A nanobody against bacterial chorismate mutase

Target, bacterial chorismate mutase: MPLAPDACSNLDEIRTGMDAIDREIVALIARRVDYVRNAAKFKTSSANVAAPDRVAAVLKTRREWAEAAGLSGEVIEGLYRDLVSYSVSEEHKRWLELNPQG

Starting nanobody: QVQLVESGGGLVQPGGSLRLSCAASGFTGTININNWYRQVPGQGLEWVTSIYKHGTTEYADSVKGRFTVSRDNPKSTVSLQMNSLKPEDTGVYYCMALDWGLGLTLHWGQGTQVTVSS

Modelled complex:
Amino acid sequence: MPLAPDACSNLDEIRTGMDAIDREIVALIARRVDYVRNAAKFKTSSANVAAPDRVAAVLKTRREWAEAAGLSGEVIEGLYRDLVSYSVSEEHKRWLELNPQG
Amino acid sequence: QVQLVESGGGLVQPGGSLRLSCAASGFTGTININNWYRQVPGQGLEWVTSIYKHGTTEYADSVKGRFTVSRDNPKSTVSLQMNSLKPEDTGVYYCMALDWGLGLTLHWGQGTQVTVSS
Repeated sequence: MPLAPDACSNLDEIRTGMDAIDREIVALIARRVDYVRNAAKFKTSSANVAAPDRVAAVLKTRREWAEAAGLSGEVIEGLYRDLVSYSVSEEHKRWLELNPQG
Repeated sequence: QVQLVESGGGLVQPGGSLRLSCAASGFTGTININNWYRQVPGQGLEWVTSIYKHGTTEYADSVKGRFTVSRDNPKSTVSLQMNSLKPEDTGVYYCMALDWGLGLTLHWGQGTQVTVSS
């Protein structure tokens, strides 16, 4: 178990803590992408894979969550734009596997 | 108005090479993700490759090592270099963009025919 941030005595201990957190972040991103891929089976066309109303709601709430956590809403929203576009692209690849005629 | 236009398709013998281009217009910056798909005769669309706005690339197993995707941001073009072509690579190749406008949207080109045959 890595030390708490304020209990670290040197940069190596800080980096150990950061690495542990980043492993969790990557695993959670993978789980999120898996949920998005599994949404493909409920979509009826290539065009509606992007789900624009849902995406707008996601960006708004993640900005709000970031601000409530003391982070920049704008910076966190930017990270989510990249994550959403990646996961939607993965969903679209899955949708075409399920609907190969388009 | 956003447009993607593919070019560079043609007839080539097995083992040959082709370079496809996808010219993008109406986009306001680096496109988030560009994908190439192909429609193989008698089959559905097959994902071929992706290039992300930060330069990372991914390839389908069937083309890995033979195809290279690249992007020229000043020219707003994405290119697909296809080497060691096989008859099973025959199909219509489509450029696609996933990008942010008013929301996240998908854009398709018209396709360009690639035929690999002796």

The site was mostly helical, taking in target residues from Ser46 to Leu59 and from Arg81 to Leu96, with a loop just beyond. It mixed hydrophobic, polar and charged side chains, and the nanobody met it with all three CDR loops and part of its framework. Every structure and binding effect described here was computed, not measured.

Residues are numbered sequentially along each chain, not by an antibody scheme. All substitutions were in the nanobody, and each design was compared with the parent, the best design up to that point.

1. With glycine in place of Thr56 and alanine in place of Asp99, predicted binding was improved. Neither position touched the target steadily before or after, but the nanobody's Trp100 gained a hydrogen bond to the backbone of target Arg81, suggesting an indirect effect on CDR3. This design became the parent.

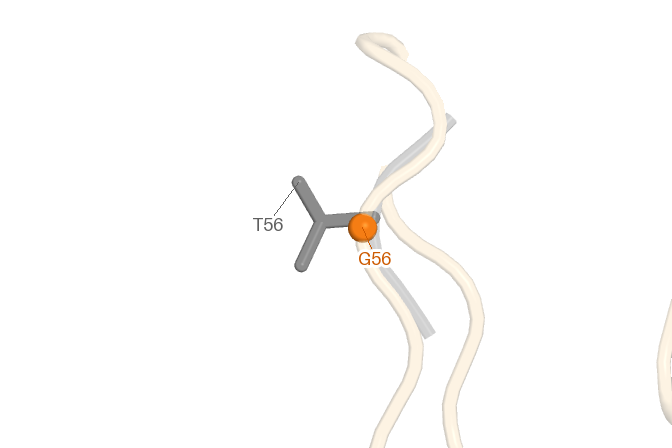
Glycine in place of Thr56, with the old side chain gray, the new residue orange and no target residue (blue in these close-ups) near enough to draw. Here and below, any dashes link polar atoms that lie close in one sampled model; only those that persist from model to model count as bonds in the text.

2. Alanine in place of Trp100, with isoleucine in place of Leu106, came out behind in the prediction. The tryptophan had covered target Val55, Leu59, Arg81 and Val84, whereas alanine reached only Arg81. Ile106 kept target Ala50 but lost His92. Reduced hydrophobic burial probably explained the decline.

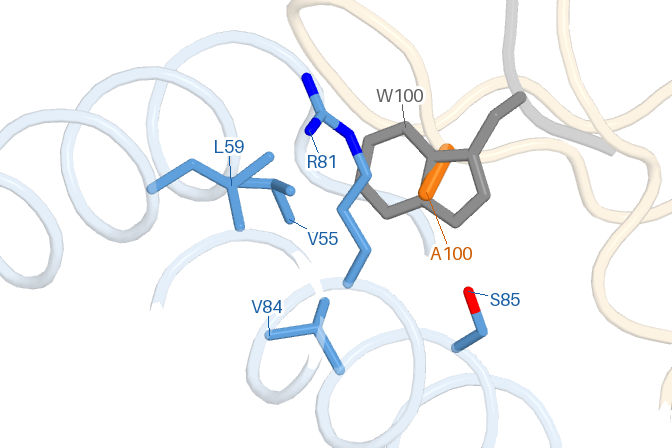
Alanine in place of Trp100, beside target Val55, Leu59, Arg81 and Val84.

3. Valine in place of Tyr52 and glutamate in place of Leu98 had a strongly negative predicted effect. The complex could not be modelled reliably. In the parent, Tyr52 lay against target Tyr86, and Leu98 against Val88 and Ser89, where burying a charge would probably be costly.

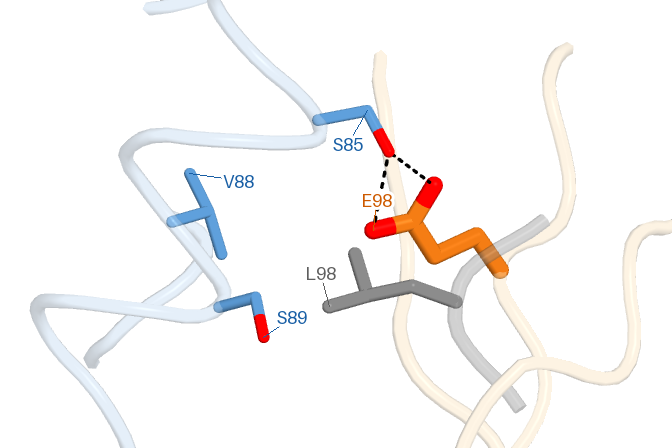
Glutamate in place of Leu98, near target Ser85, Val88 and Ser89.

4. Predicted binding was essentially unchanged by threonine in place of Asn32 and phenylalanine in place of Leu104. Threonine kept a hydrogen bond to target Ser85 but lost one to Asp82. The ring retained leucine's contacts with target Val84, Ser85 and Val88 and added Ala50 and Val55. Gains and losses may have cancelled, and the parent stayed.

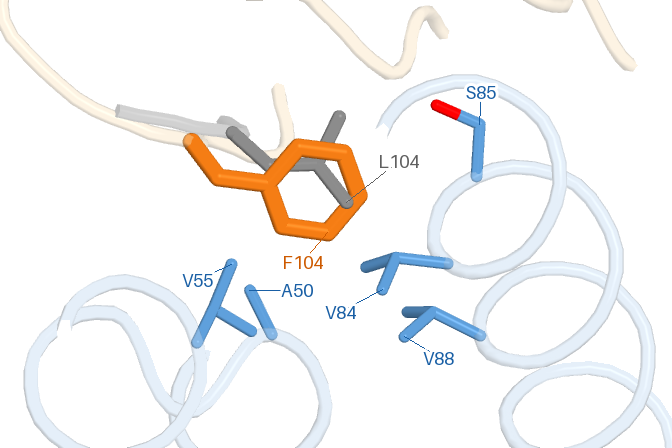
Phenylalanine in place of Leu104, among target Ala50, Val55, Val84 and Val88.

5. Computed binding went down sharply with threonine in place of Ile33, arginine in place of Tyr52 and tyrosine in place of Leu98. No dependable arrangement emerged. All three brought more polar groups to positions that had rested against target Ser85, Tyr86, Val88 and Ser89, possibly spoiling a close fit.

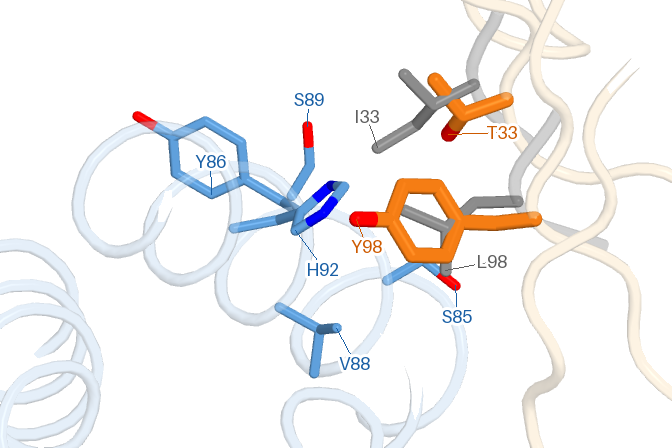
Tyrosine in place of Leu98 and threonine in place of Ile33, near target Ser85, Tyr86, Val88 and Ser89.

6. Phenylalanine in place of Asn35, arginine in place of Met96 and phenylalanine in place of Leu106 made predicted binding much weaker. The nanobody's placement became uncertain. Phenylalanine could not reproduce Asn35's hydrogen bond to target Ser89, and the other two substitutions may have crowded target His92.

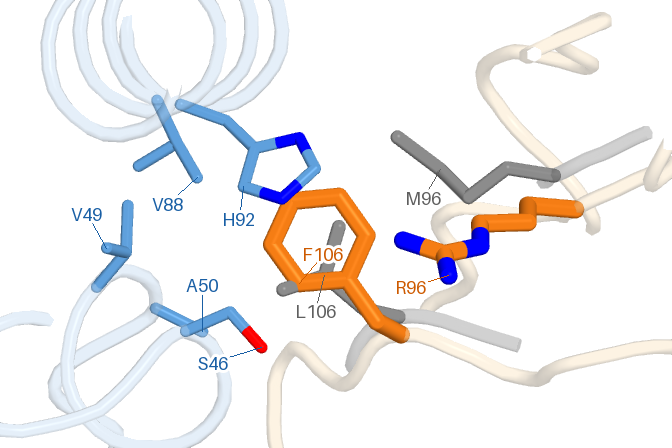
Phenylalanine in place of Leu106 and arginine in place of Met96, near target Ala50 and His92.

7. A design with serine in place of Asn32, alanine in place of Ser50, proline in place of Lys53 and valine in place of Leu104 came out far behind in the prediction. It had no trustworthy docking. Among the possible causes, alanine removed the hydroxyl that bonded to target Lys93, and proline removed the charge paired with target Asp82.

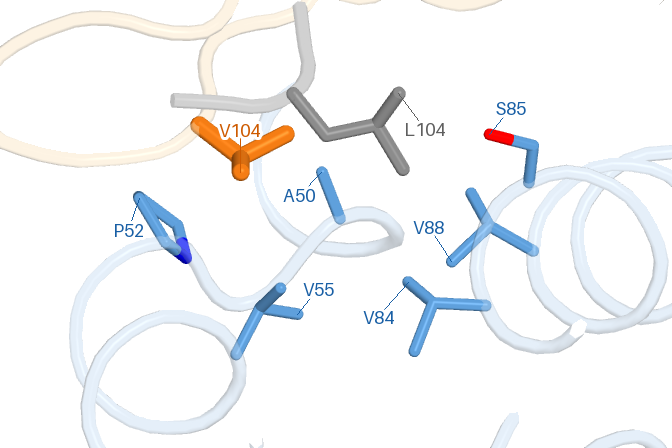
Valine in place of Leu104, near target Val84, Ser85 and Val88.

8. Arginine in place of Ser50, histidine in place of Tyr52, glutamine in place of Leu98 and tryptophan in place of Leu106 greatly reduced predicted binding. With the complex unresolved, the cause was unclear. Arginine might have repelled target Lys93, and glutamine offered a polar amide where leucine had met target Val88.

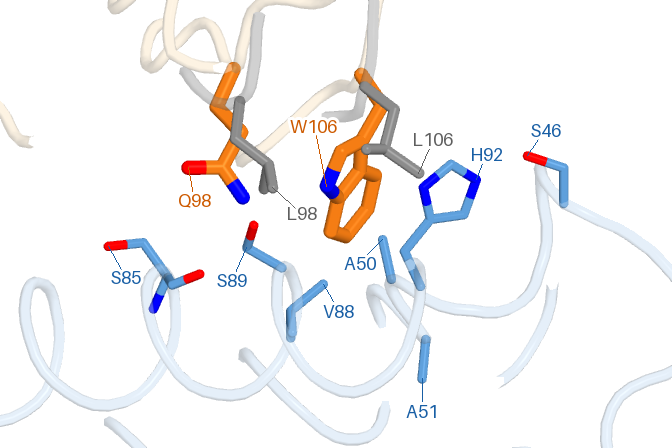
Tryptophan in place of Leu106 and glutamine in place of Leu98, overlaid on the earlier pose near target Ala50, Val88 and His92.

9. Phenylalanine in place of Tyr52 and methionine in place of Leu106 left predicted binding about level. The ring still met target Tyr86, so the hydroxyl appeared dispensable. Methionine kept target His92 and traded Ala50 for Val49, while the nanobody's Asn35 lost its bond to target Ser89. The parent was retained.

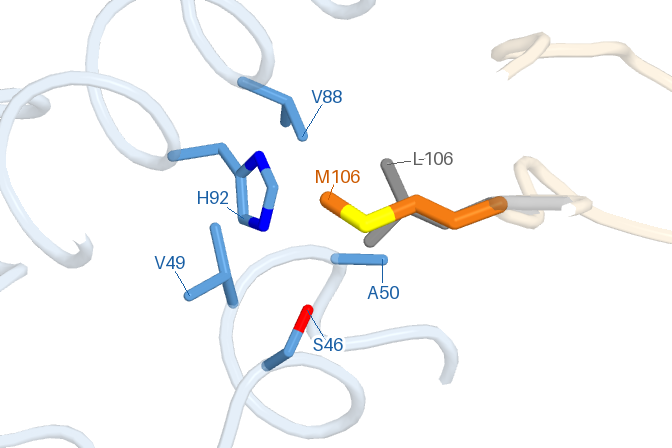
Methionine in place of Leu106, near target Val49, Ala50 and His92.

10. The predicted effect was strongly negative for leucine in place of Asn32, tyrosine in place of Ile33, threonine in place of Tyr52 and phenylalanine in place of Leu98. No convincing complex formed. Two new rings may have crowded the target helix around Ser85 and Ser89, while the ring facing target Tyr86 was gone.

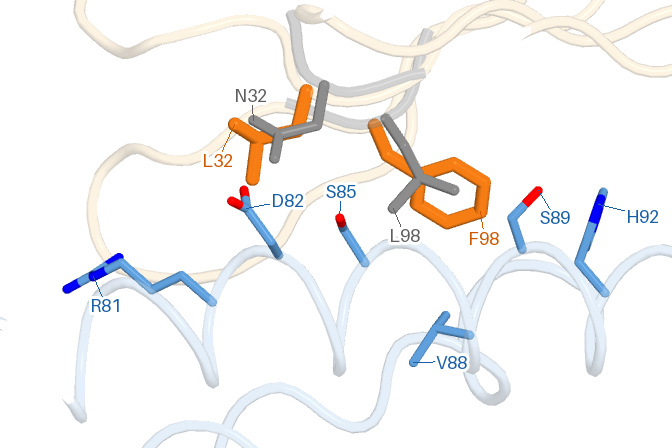
Phenylalanine in place of Leu98 and leucine in place of Asn32, near target Asp82, Ser85, Val88 and Ser89.

11. With lysine in place of Glu58 and aspartate in place of Trp100, computed binding went far down. The model gave no reliable position for the nanobody. Lysine put a positive charge where glutamate had paired with target Lys93, and aspartate seemed ill suited to the hydrophobic patch at target Val55 and Leu59.

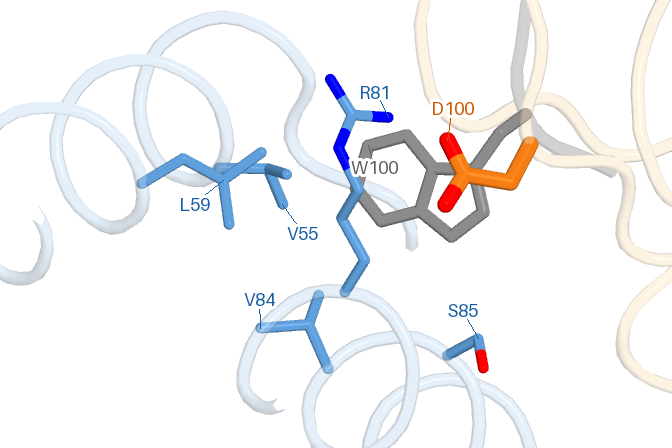
Aspartate in place of Trp100, overlaid on the earlier pose near target Val55, Leu59 and Arg81.

12. Glycine in place of Asn32, threonine in place of Asn34, arginine in place of His54 and aspartate in place of Glu58 came out ahead in the prediction. Glycine only grazed target Ser85, and the other three made no steady contact. Shortening Glu58 gave up the salt bridge to target Lys93 but also ended a close approach to negatively charged Glu90. That relief may have helped, as may new contacts from nanobody Ile33 to target Tyr86 and nanobody Met96 to target His92. All four substitutions were carried forward.

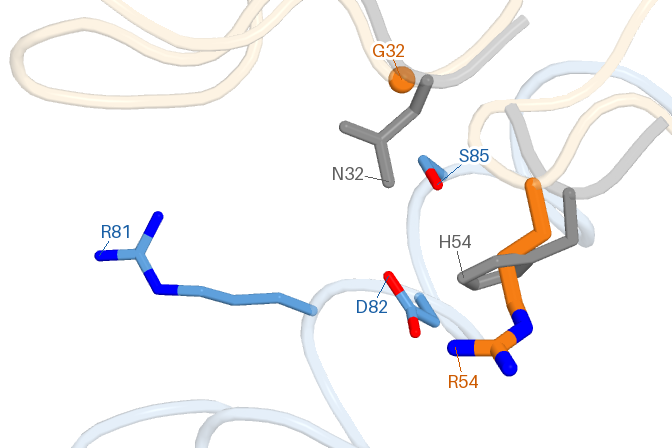
Glycine in place of Asn32 and arginine in place of His54, near target Arg81, Asp82 and Ser85.

13. Predicted binding was much weaker with glutamine in place of Ser50, phenylalanine in place of Tyr52, tryptophan in place of Leu98 and valine in place of Leu104. The binding geometry was left in doubt. Phenylalanine had been tolerated in design 9, so likelier causes were the altered side chains facing target Lys93 and Val88.

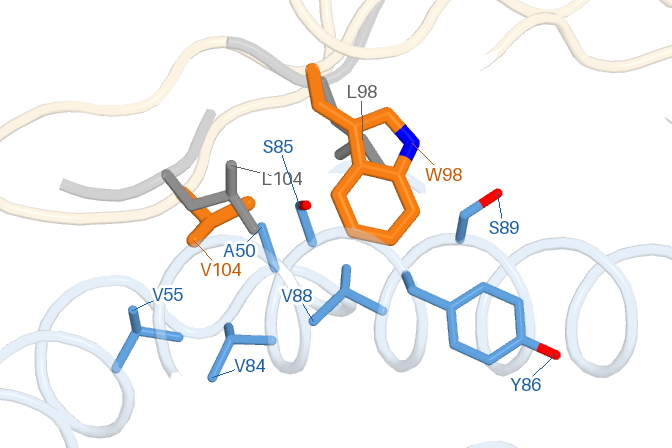
Valine in place of Leu104 and tryptophan in place of Leu98, overlaid on the earlier pose near target Val84, Val88 and Ser89.

14. Serine in place of Gly29, serine in place of Thr30 and glutamate in place of Gly101 raised computed binding. None of these positions contacted the target steadily before or after. Nanobody Tyr37 even lost target His92, and Trp100 lost target Val84, so contacts did not explain the gain. This became the parent.

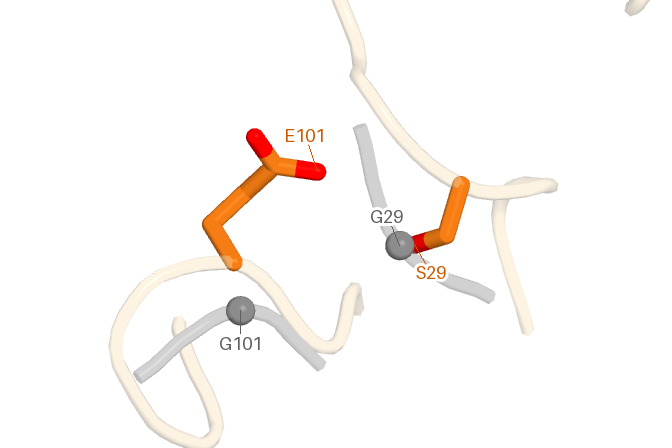
Glutamate in place of Gly101 and serine in place of Gly29, with no target residue close enough to draw.

15. Valine in place of Ile33, aspartate in place of Ser50 and arginine in place of Leu106 sharply reduced predicted binding. Aspartate formed a salt bridge with target Lys93 but sat close to Glu90. Arginine bonded to target Ser46 while leaving Ala50 and His92, and valine lost Tyr86 and only brushed Ser85 and Ser89. The new polar contacts apparently could not offset repulsion and lost packing.

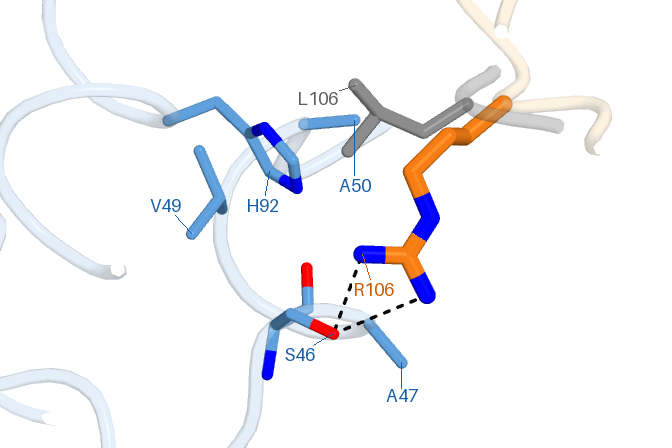
Arginine in place of Leu106, near target Ser46, Ala50 and His92.

16. Serine in place of Ile33, with methionine in place of Leu104, came out far behind in the prediction. Serine exchanged packing against target Ser85, Tyr86 and Ser89 for a hydrogen bond to Ser89. Methionine kept target Val88 and swapped Val84 for Ser85. Nanobody Asn35 and Ser50 also lost their hydrogen bonds, suggesting a wider loosening.

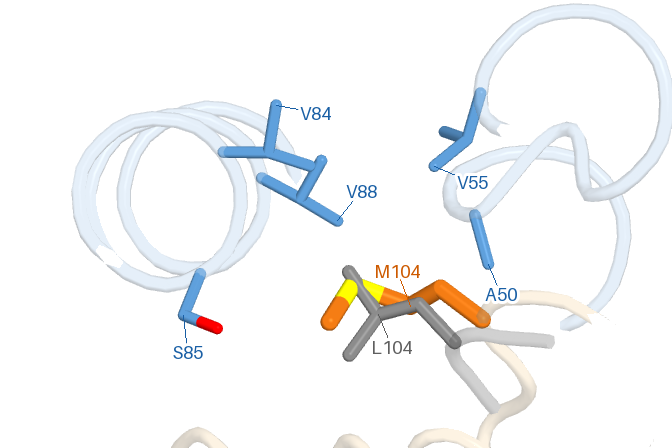
Methionine in place of Leu104, near target Val84, Ser85 and Val88.

17. With leucine in place of Ile33, glycine in place of Tyr52 and isoleucine in place of Leu98, the predicted effect was strongly negative. Positions 33 and 52 both lost target Tyr86, and Ile98 missed target Val88. A new salt bridge from nanobody Arg54 to target Asp82 did not compensate. Side-chain shape seemed to matter beyond hydrophobicity alone.

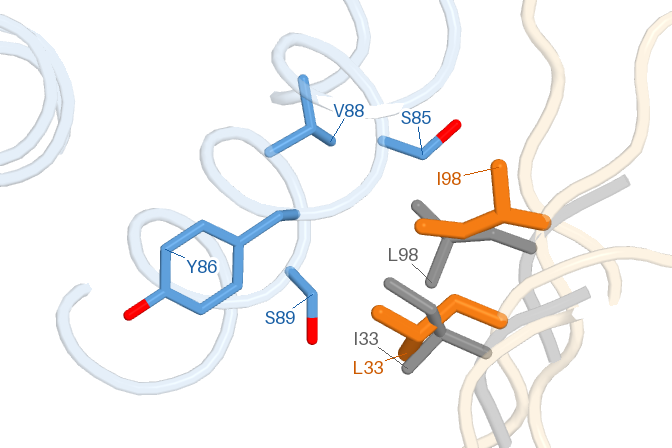
Leucine in place of Ile33 and isoleucine in place of Leu98, near target Ser85, Tyr86, Val88 and Ser89.

Design 14 was the best overall, combining the substitutions of designs 1, 12 and 14. Its predicted binding was much stronger than the starting nanobody's, and its modelled interface was moderately confident.

Final nanobody: QVQLVESGGGLVQPGGSLRLSCAASGFTSSIGITNWYRQVPGQGLEWVTSIYKRGGTDYADSVKGRFTVSRDNPKSTVSLQMNSLKPEDTGVYYCMALAWELGLTLHWGQGTQVTVSS

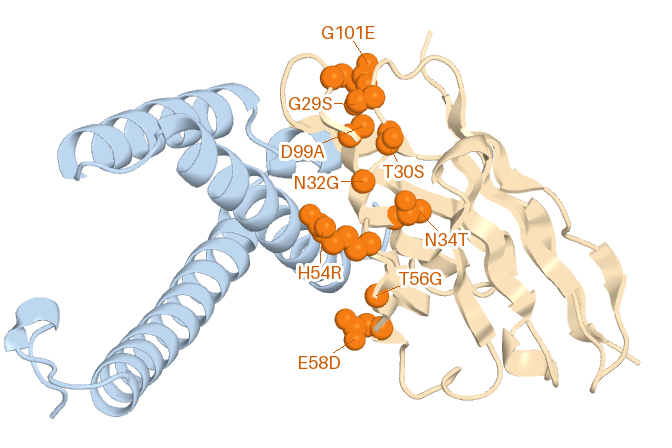
The final complex, with the target pale blue, the nanobody pale orange and side chains that differ from the start as orange spheres.

The predictions favored a close, largely hydrophobic fit along the target helix from Arg81 to Leu96, although grouped substitutions left individual contributions uncertain. On the nanobody, that meant isoleucine at 33 and leucine at 98 around target Ser85 to Ser89, an aromatic ring at 52 against target Tyr86, and tryptophan at 100 over target Val55 and Leu59. Leucine or phenylalanine suited position 104 beside target Val88, and leucine or methionine suited 106 beside target His92. Small polar residues, Asn35 and Ser50, supplied hydrogen bonds to target Ser89 and Lys93.

The predictions disfavored designs that reshaped Ile33 or Leu98, shrank Trp100, introduced charge at hydrophobic contacts, or replaced Ser50 near the opposing charges of target Glu90 and Lys93. Computed gains came from keeping that core and varying the loop positions around it.